Editing a minibinder against ribonuclease HII

The target is ribonuclease HII from Thermotogota.

Target sequence: MFRFDDFFRDTFGKITGIDEAGRGSLAGPVVAAAVILENSSIPVRDSKELNFSEREDIFQQIVSTSKVGIGLATPEEIDVFNIFQATRLAMNRALENLGDREAYPLIDGKNLRLSRQGSCVIKGDAKSASIAAASIVAKVIRDRIMISYHKVFPVYMFYKNKGYATAEHKKFLCEYGPTVIHRLTYEPVLSAIRKRGSLNFKITEISLRRFESINKKLGRREKLTDI

Starting binder sequence: SKKKREENLDNIFEVIGKALLKQFFGPSDPVIEYFKDDEDKKEIADELIEEEFKDTVDVFKFLKKLLSGEEVSSEDVIKYFKELAKEL

Co-folded model of the target and the binder:
Amino acid sequence: MFRFDDFFRDTFGKITGIDEAGRGSLAGPVVAAAVILENSSIPVRDSKELNFSEREDIFQQIVSTSKVGIGLATPEEIDVFNIFQATRLAMNRALENLGDREAYPLIDGKNLRLSRQGSCVIKGDAKSASIAAASIVAKVIRDRIMISYHKVFPVYMFYKNKGYATAEHKKFLCEYGPTVIHRLTYEPVLSAIRKRGSLNFKITEISLRRFESINKKLGRREKLTDI
Amino acid sequence: SKKKREENLDNIFEVIGKALLKQFFGPSDPVIEYFKDDEDKKEIADELIEEEFKDTVDVFKFLKKLLSGEEVSSEDVIKYFKELAKEL
């Protein structure tokens, strides 16, 4: 994994790995991370092969030794821009927050063009140490966000499903309706709203006013409370 | 290093905190901001951020607890949003 990165370092100089978490989730943000690895002894692996304890340990080593930037795209931004463009937005925000304008991006995936010239690497989290590190950071941070949302919205069991479309999550959507953090353009969420005939947000009055203001500015025809 | 870890985590929590506050309390118009000139986008974003952060030293402390995985009750979260609502 570090040898893969050495090829790009020899060609482009300093590099940053970029990856995201949460594209397929029904709720919560997409989180992107940009990482400049400065320590080649960190035991980075494909984040899918790590258990919770291993991922946490590697995350602590990354943030102790590396430059890290993160960026988020909110559910509203995902609904407005679509998931592909919202992912690019999160990645560009991660690059900006990295605070290093010289690092050459290695981006997990394909056909992703960011504000800075870089290279897309298909299955990059399995090939590139820098992308694997970014994948770990994005995953750890997104999981913590979703566990925090579970404390706000406990009936959806976000601590377990992290907002993904499990059979149980879809059942909860039908029974309790979506929350303000659900991605309203995702079919399971939209289908649940239509079956219920209403939105059942348990949010503050200010959050409701903010959502209505955002929808009005974006030219949406329906108020969230009228569905 | 310990210092580097603290710097990274503080930056991460600040980014997350601002993003979560915008999601609940601040309008974001990513379509308009994408097509606007950088000065307009910066000015609007700065005004919204200042407005949402003006009374909330405890907002950052609460968000840090929430995102770090410290124990936070549903009542504490609701109380936090209700207190912020009274300020608006």
């Amino acid at each position: 994994m570090f040898r893969f990165d050495d090829f790009f370092r020899d060609t482009f100089g300093k590099i940053t790995g970029i990856d995201e978490a949460g594209r397929g989730s029904l709720a919560g943000p997409v989180v992107a991370a940009a990482v400049i690895l400065e320590n080649s002894s960190i035991p980075v692996r494909d984040s899918k092969e790590l258990n919770f304890s291993e991922r946490e340990d590697i995350f602590q080593q990354i943030v102790s030794t590396s430059k890290v930037g993160i960026g988020l795209a909110t559910p509203e931004e995902i609904d407005v821009f679509n998931i592909f463009q919202a992912t690019r937005l999160a990645m560009n925000r991660a690059l900006e927050n990295l605070g290093d304008r010289e690092a050459y991006p290695l981006i997990d995936g394909k056909n992703l063009r960011l504000s800075r010239q870089g290279s897309c690497v298909i299955k990059g989290d399995a090939k590139s140490a820098s992308i694997a590190a970014a994948s770990i950071v994005a995953k750890v941070i997104r999981d913590r966000i979703m566990i925090s949302y579970h404390k706000v919205f406990p009936v959806y069991m976000f601590y377990k499903n992290k907002g993904y479309a499990t059979a149980e999550h879809k059942k909860f959507l039908c029974e309790y309706g979506p929350t303000v953090i659900h991605r309203l353009t995702y079919e399971p969420v939209l289908s649940a709203i239509r079956k219920r005939g209403s939105l059942n947000f348990k949010i503050t009055e200010i959050s409701l006013r903010r959502f209505e203001s955002i929808n009005k500015k974006l030219g949406r025809r329906e108020k969230l409370t009228d569905i | 290093s310990k210092k580097k870890r603290e710097e990274n985590l503080d930056n991460i929590f600040e980014v997350i905190g601002k993003a979560l506050l915008k999601q609940f309390f601040g309008p974001s118009d990513p379509v308009i901001e994408y097509f606007k000139d950088d000065e307009d986008k910066k000015e609007i974003a700065d005004e919204l951020i200042e407005e949402e952060f003006k009374d909330t030293v405890d907002v950052f402390k609460f968000l840090k607890k929430l995102l770090s995985g410290e124990e936070v009750s549903s009542e504490d979260v609701i109380k936090y949003f209700k207190e912020l609502a009274k300020e608006l």

Every structure and effect described here is a prediction, and none rests on a binding measurement.

The first mutant, S1G/K4R/F62E, is predicted to bind far better than the starting design and becomes the current lead. G1 keeps the backbone hydrogen bond to target S64. R4 retains the lysine's salt bridge to target E38 and adds packing and a backbone hydrogen bond at target S66. In the binder's second helix, F62 had no stable partner, whereas E62 lies against target S148 and K151, where a negative charge plausibly suits the lysine. The binder also shifts, bringing its D55 and V59 onto the target, so no single edit can take the credit.

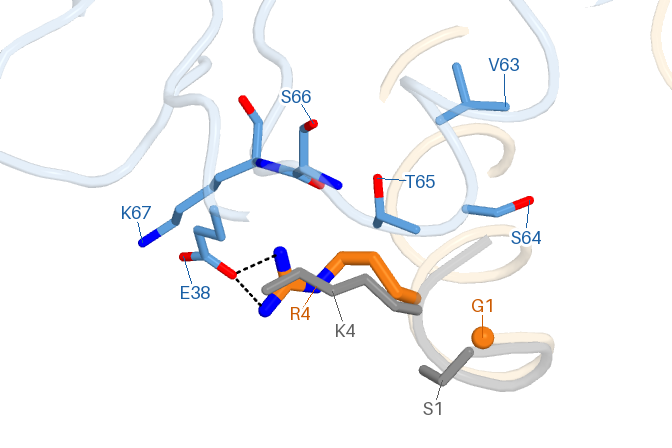
K4R and S1G beside target E38 and V63 to K67, with old side chains in gray, new ones in orange and target residues in blue. In every panel, a dashed line is a polar contact in that particular model; only those that persist from model to model count as bonds in the text.

R4K/R5L/E62V makes the modelled interaction much weaker. The binder can no longer be placed reliably, leaving no new contacts to inspect. In the current lead, R5 hydrogen-bonds to target Q60 and E62 meets target K151. Hydrocarbon side chains probably serve these polar partners poorly, though the edits cannot be separated.

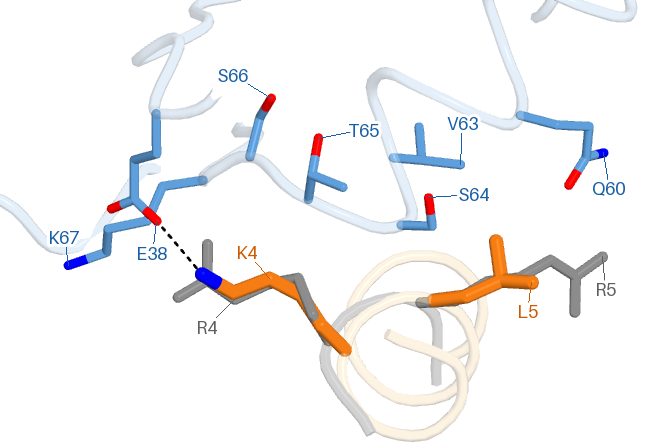
R4K and R5L with target E38, Q60 and V63 to K67.

With I16W/F24V, predicted binding is about the same, and the current lead stays. Both sites are in the first helix. I16 rests on target I70 and I145; the tryptophan keeps I145 but trades I70 for L72 and Y149. Binder position 24 leaves target Y149 and V180 for E76. The larger and smaller side chains may offset each other, or both may simply be tolerated.

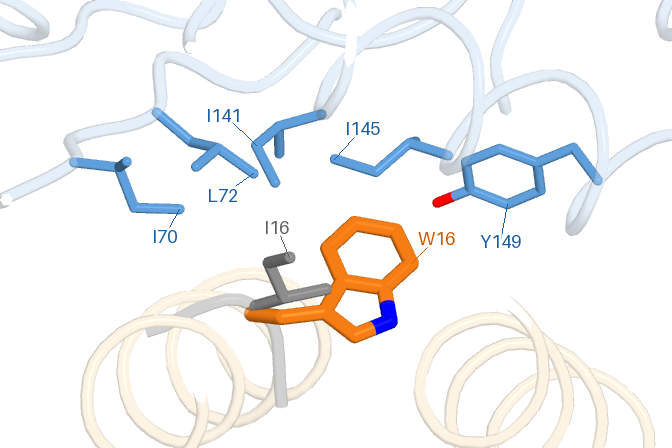
I16W among target I70, L72, I141, I145 and Y149.

D55Y/V59I leaves the modelled interaction essentially unchanged and is not kept. In the second helix, Y55 touches target V152 as the aspartate did. I59 keeps the valine's contacts with target Y149 and V152 but loses S148. The extra bulk finds no new partner.

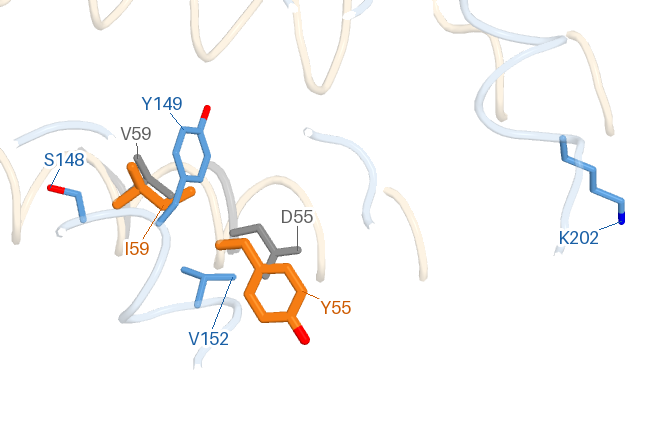
V59I and D55Y near target S148, Y149, V152 and K202.

R5L/I16R/V59L is predicted to impair binding severely, and no dependable bound structure emerges. I16R brings a charge to a site that faced hydrophobic target I70 and I145, which is likely to be costly. However, R5L also removes the side chain that bonded to target Q60, and V59L reshapes another packing residue, so the blame may be shared.

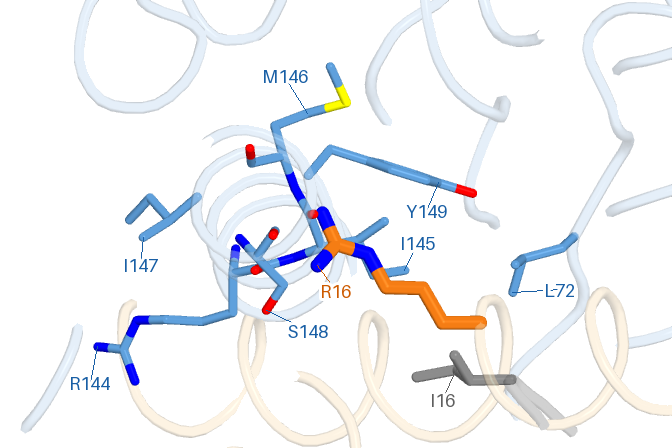
I16R, laid onto the earlier design's pose, with target L72 and R144 to Y149.

The mutant V59N/E62Q is predicted to bind worse than the current lead. N59 still meets target S148 and Y149 but loses the valine's contact with V152. Q62 stays against target S148 and K151, now without a negative charge. Elsewhere, binder Q23 loses its hydrogen bond to the backbone of target V180. Poorer hydrophobic packing, less attraction to the lysine, or both could account for the decline.

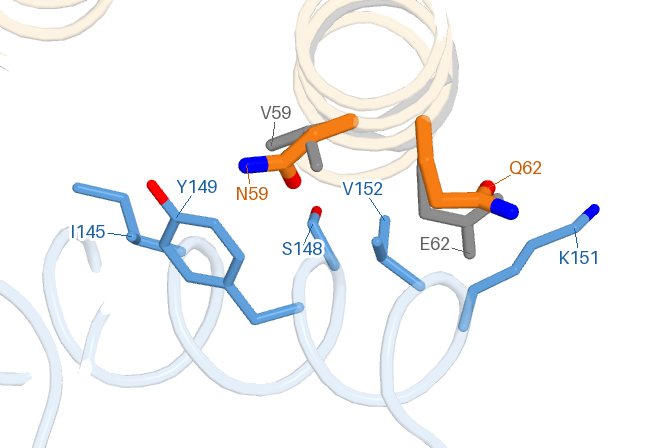
V59N and E62Q facing target I145, S148, Y149, K151 and V152.

E14K/P27R is predicted to improve binding, and both edits are carried forward. Binder position 14 makes no lasting contact before or after. P27 had none either, but R27 forms a salt bridge with target D79, hydrogen-bonds to the backbone of target H182, and lies against target E76, V180 and L184. The binder resettles, with its D29 reaching target S207 and its V31 reaching target I203 and F211, while its Q23 and F24 give up some packing. The arginine looks like the main contributor, although it is not tested alone.

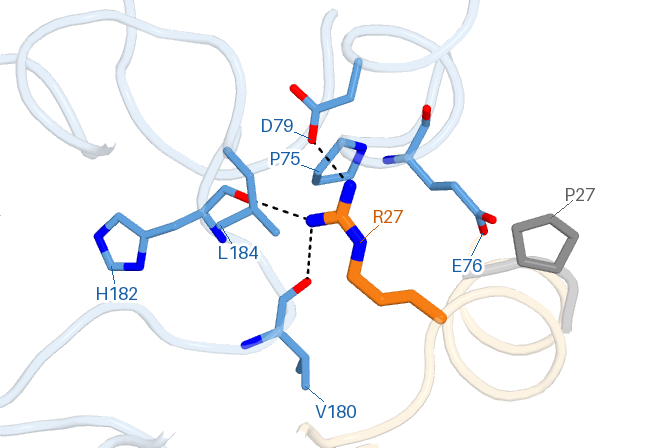
P27R, with the old binder laid onto the new pose, beside target P75, E76, D79, V180, H182 and L184.

R4K/E43S has little effect on predicted binding and is set aside. K4 preserves the salt bridge to target E38 but not the hydrogen bond to the backbone of target S66. S43 gives up the glutamate's salt bridge with target R220 and its contact with target L218. Either those contacts are worth little, or rearrangements around binder Q23 and R27 compensate.

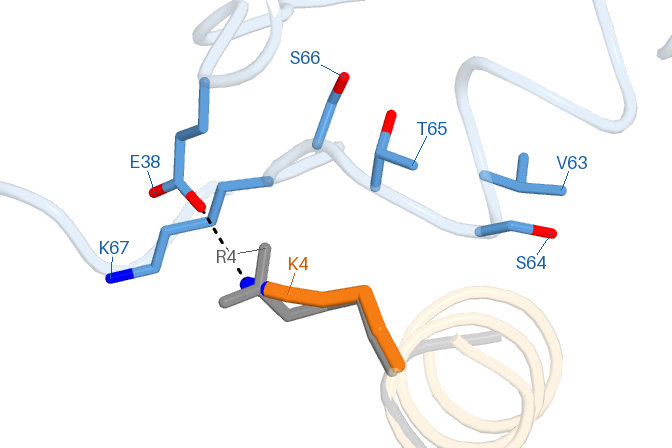
R4K next to target E38 and V63 to K67.

For R5H/L67M, the modelled interaction is about as strong as before, so the current lead stands. Histidine keeps the arginine's hydrogen bond to target Q60 and its packing against target V63 and S64, suggesting that a full positive charge is unnecessary here. M67 holds on to target R144 but loses the leucine's contacts with target F59 and I141, while binder L9 picks up target V63.

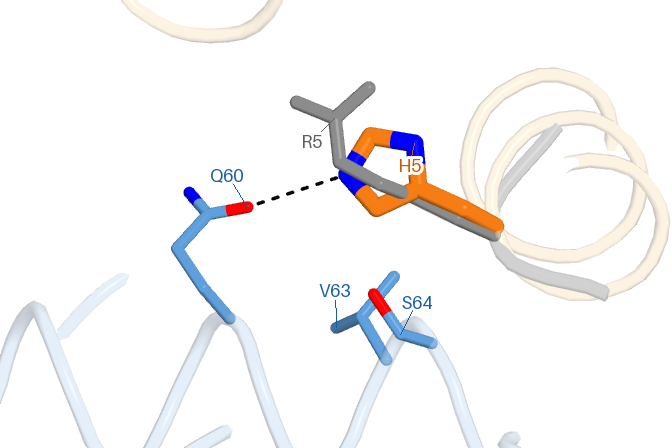
R5H with target Q60, V63 and S64.

With Q23R/P30D, the modelled interaction gets stronger, and this mutant becomes the current lead. R23 retains the glutamine's hydrogen bond to the backbone of target V180, and adds contact with target T74 and a salt bridge to target E76. P30 touched target K202, whereas D30 pairs with target R210. Each new charge thus meets an opposite one, a likely reason for the gain, even though the binder shifts and its R27 lets go of target D79 and H182.

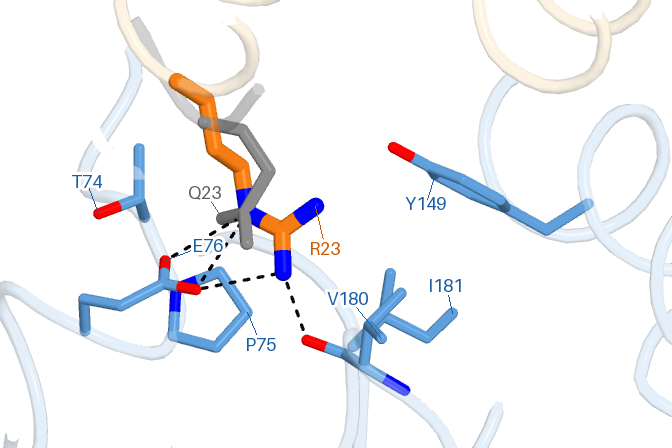
Q23R amid target T74, P75, E76, Y149, V180 and I181.

R4K/L20I/L67M is predicted to bind about as well as the current lead and is not adopted. K4 still lies along target S64 to S66, but without the arginine's salt bridge or hydrogen bond. Binder position 20 only grazes target Y149 with either side chain, and M67 keeps target F59 and R144 while losing I141. The contacts do not explain why these losses cost so little.

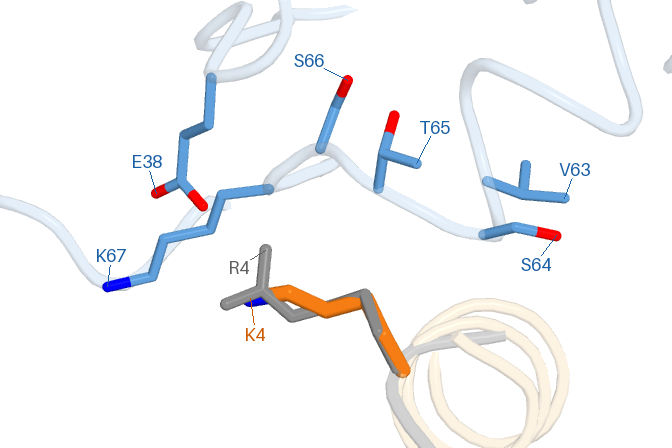
R4K alongside target E38 and V63 to K67.

Predicted binding hardly moves with R4A/L48V, and neither edit is kept. Alanine loses the arginine's links to target E38 and S66 and merely brushes target V63 and S64. V48 gains a contact with target K202 that the leucine lacked. Unless that gain hides a real loss, binder position 4 matters less than its contacts suggest, a reason not to credit the first mutant's gain to K4R.

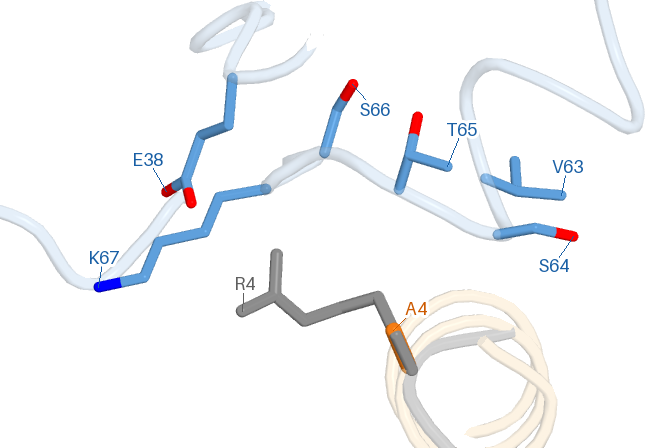
R4A shown with target E38 and V63 to K67.

V59L/E62I/L63V is predicted to bind far worse, with no trustworthy placement on the target. In the current lead, these second-helix residues together cover target R144, I145, S148, Y149, K151 and V152. The edits remove the charge beside target K151 and reshape the packing. Isoleucine and valine also branch close to the backbone, which generally suits a helix less well than glutamate and leucine. Any of these changes could contribute.

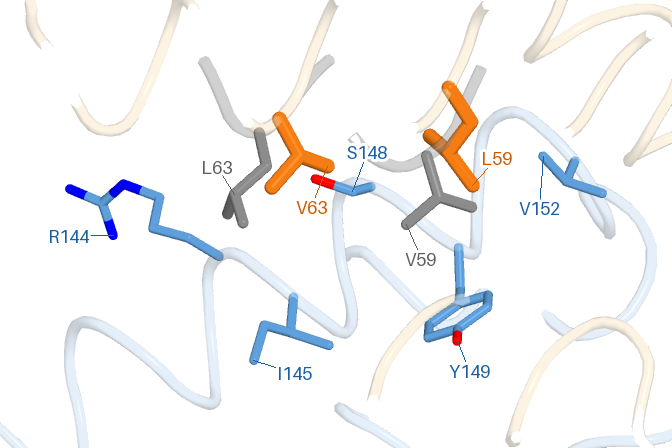
V59L and L63V, laid onto the earlier design's pose, with target R144, I145, S148, Y149 and V152.

R5E/D55N/E62I greatly weakens the modelled interaction, and the bound arrangement is too uncertain to give new contacts. The edits replace the binder's partners for target Q60, V152 and K151, respectively. Every mutant with valine or isoleucine in place of binder E62 has fared badly, but always with other edits, and here the charge reversal at position 5 is also a suspect.

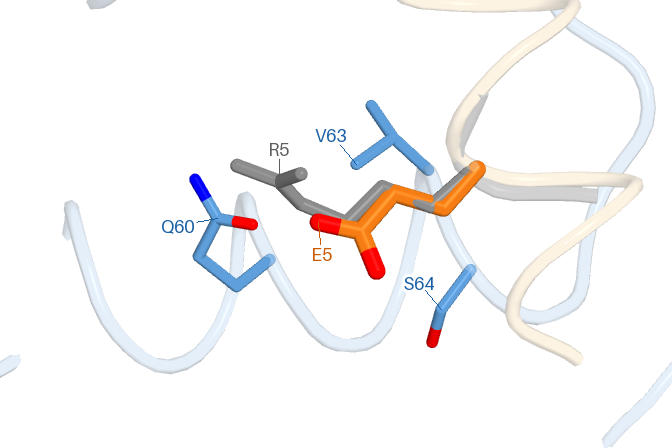
R5E near target Q60, V63 and S64.

R27K/I44Q makes no clear difference to predicted binding, so the current lead is retained. Like the arginine, K27 forms a salt bridge with target E76 and a hydrogen bond to target S207, while it leaves target V180 and touches I203. Either long, positive side chain seems to serve. Binder position 44 only skims target K202 before and after.

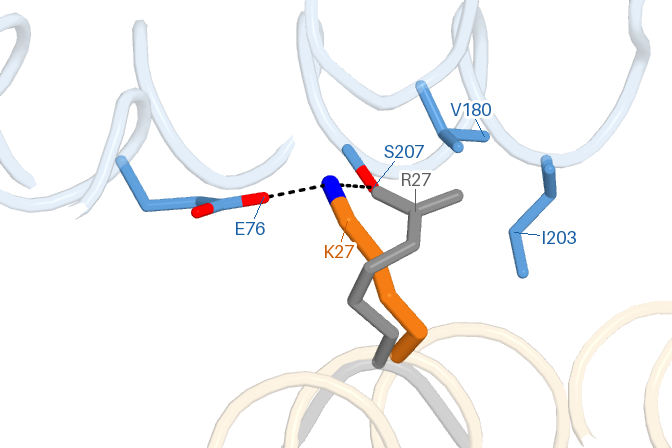
R27K with target E76, V180, I203 and S207.

The best design overall carries S1G/K4R/E14K/Q23R/P27R/P30D/F62E. It is predicted to bind far better than the start, and its interface is modelled with confidence.

Final binder sequence: GKKRREENLDNIFKVIGKALLKRFFGRSDDVIEYFKDDEDKKEIADELIEEEFKDTVDVFKELKKLLSGEEVSSEDVIKYFKELAKEL

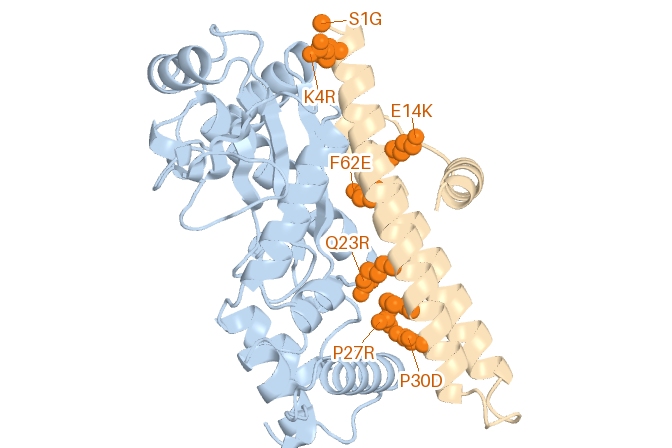
The whole final complex, with the target in pale blue, the binder in pale orange and the side chains that differ from the start as orange spheres.

Against this target, the predictions favor hydrophobic packing flanked by matched charges. Binder I12, V15 and I16 cover the patch around target I70, I141 and I145, while binder V59, L63, L66 and L67 follow the target helix from I141 to V152. Binder N8 and N11 hydrogen-bond to the target backbone around V68. Several of these positions are never edited, so their roles rest on modelled contacts alone. The favored polar residues on the binder are arginine at 23 and arginine or lysine at 27 for target E76, aspartate at 30 for target R210, glutamate at 62 near target K151, and arginine or histidine at 5 for target Q60. Binder position 4 appears forgiving, and added bulk at 16, 55 or 59 shows no predicted benefit in the combinations tried.

The predictions argue against leucine or glutamate at binder position 5, arginine at 16, asparagine or leucine at 59, an uncharged residue at 62, and valine at 63. Each of these warnings is inferred from mutants carrying several edits at once.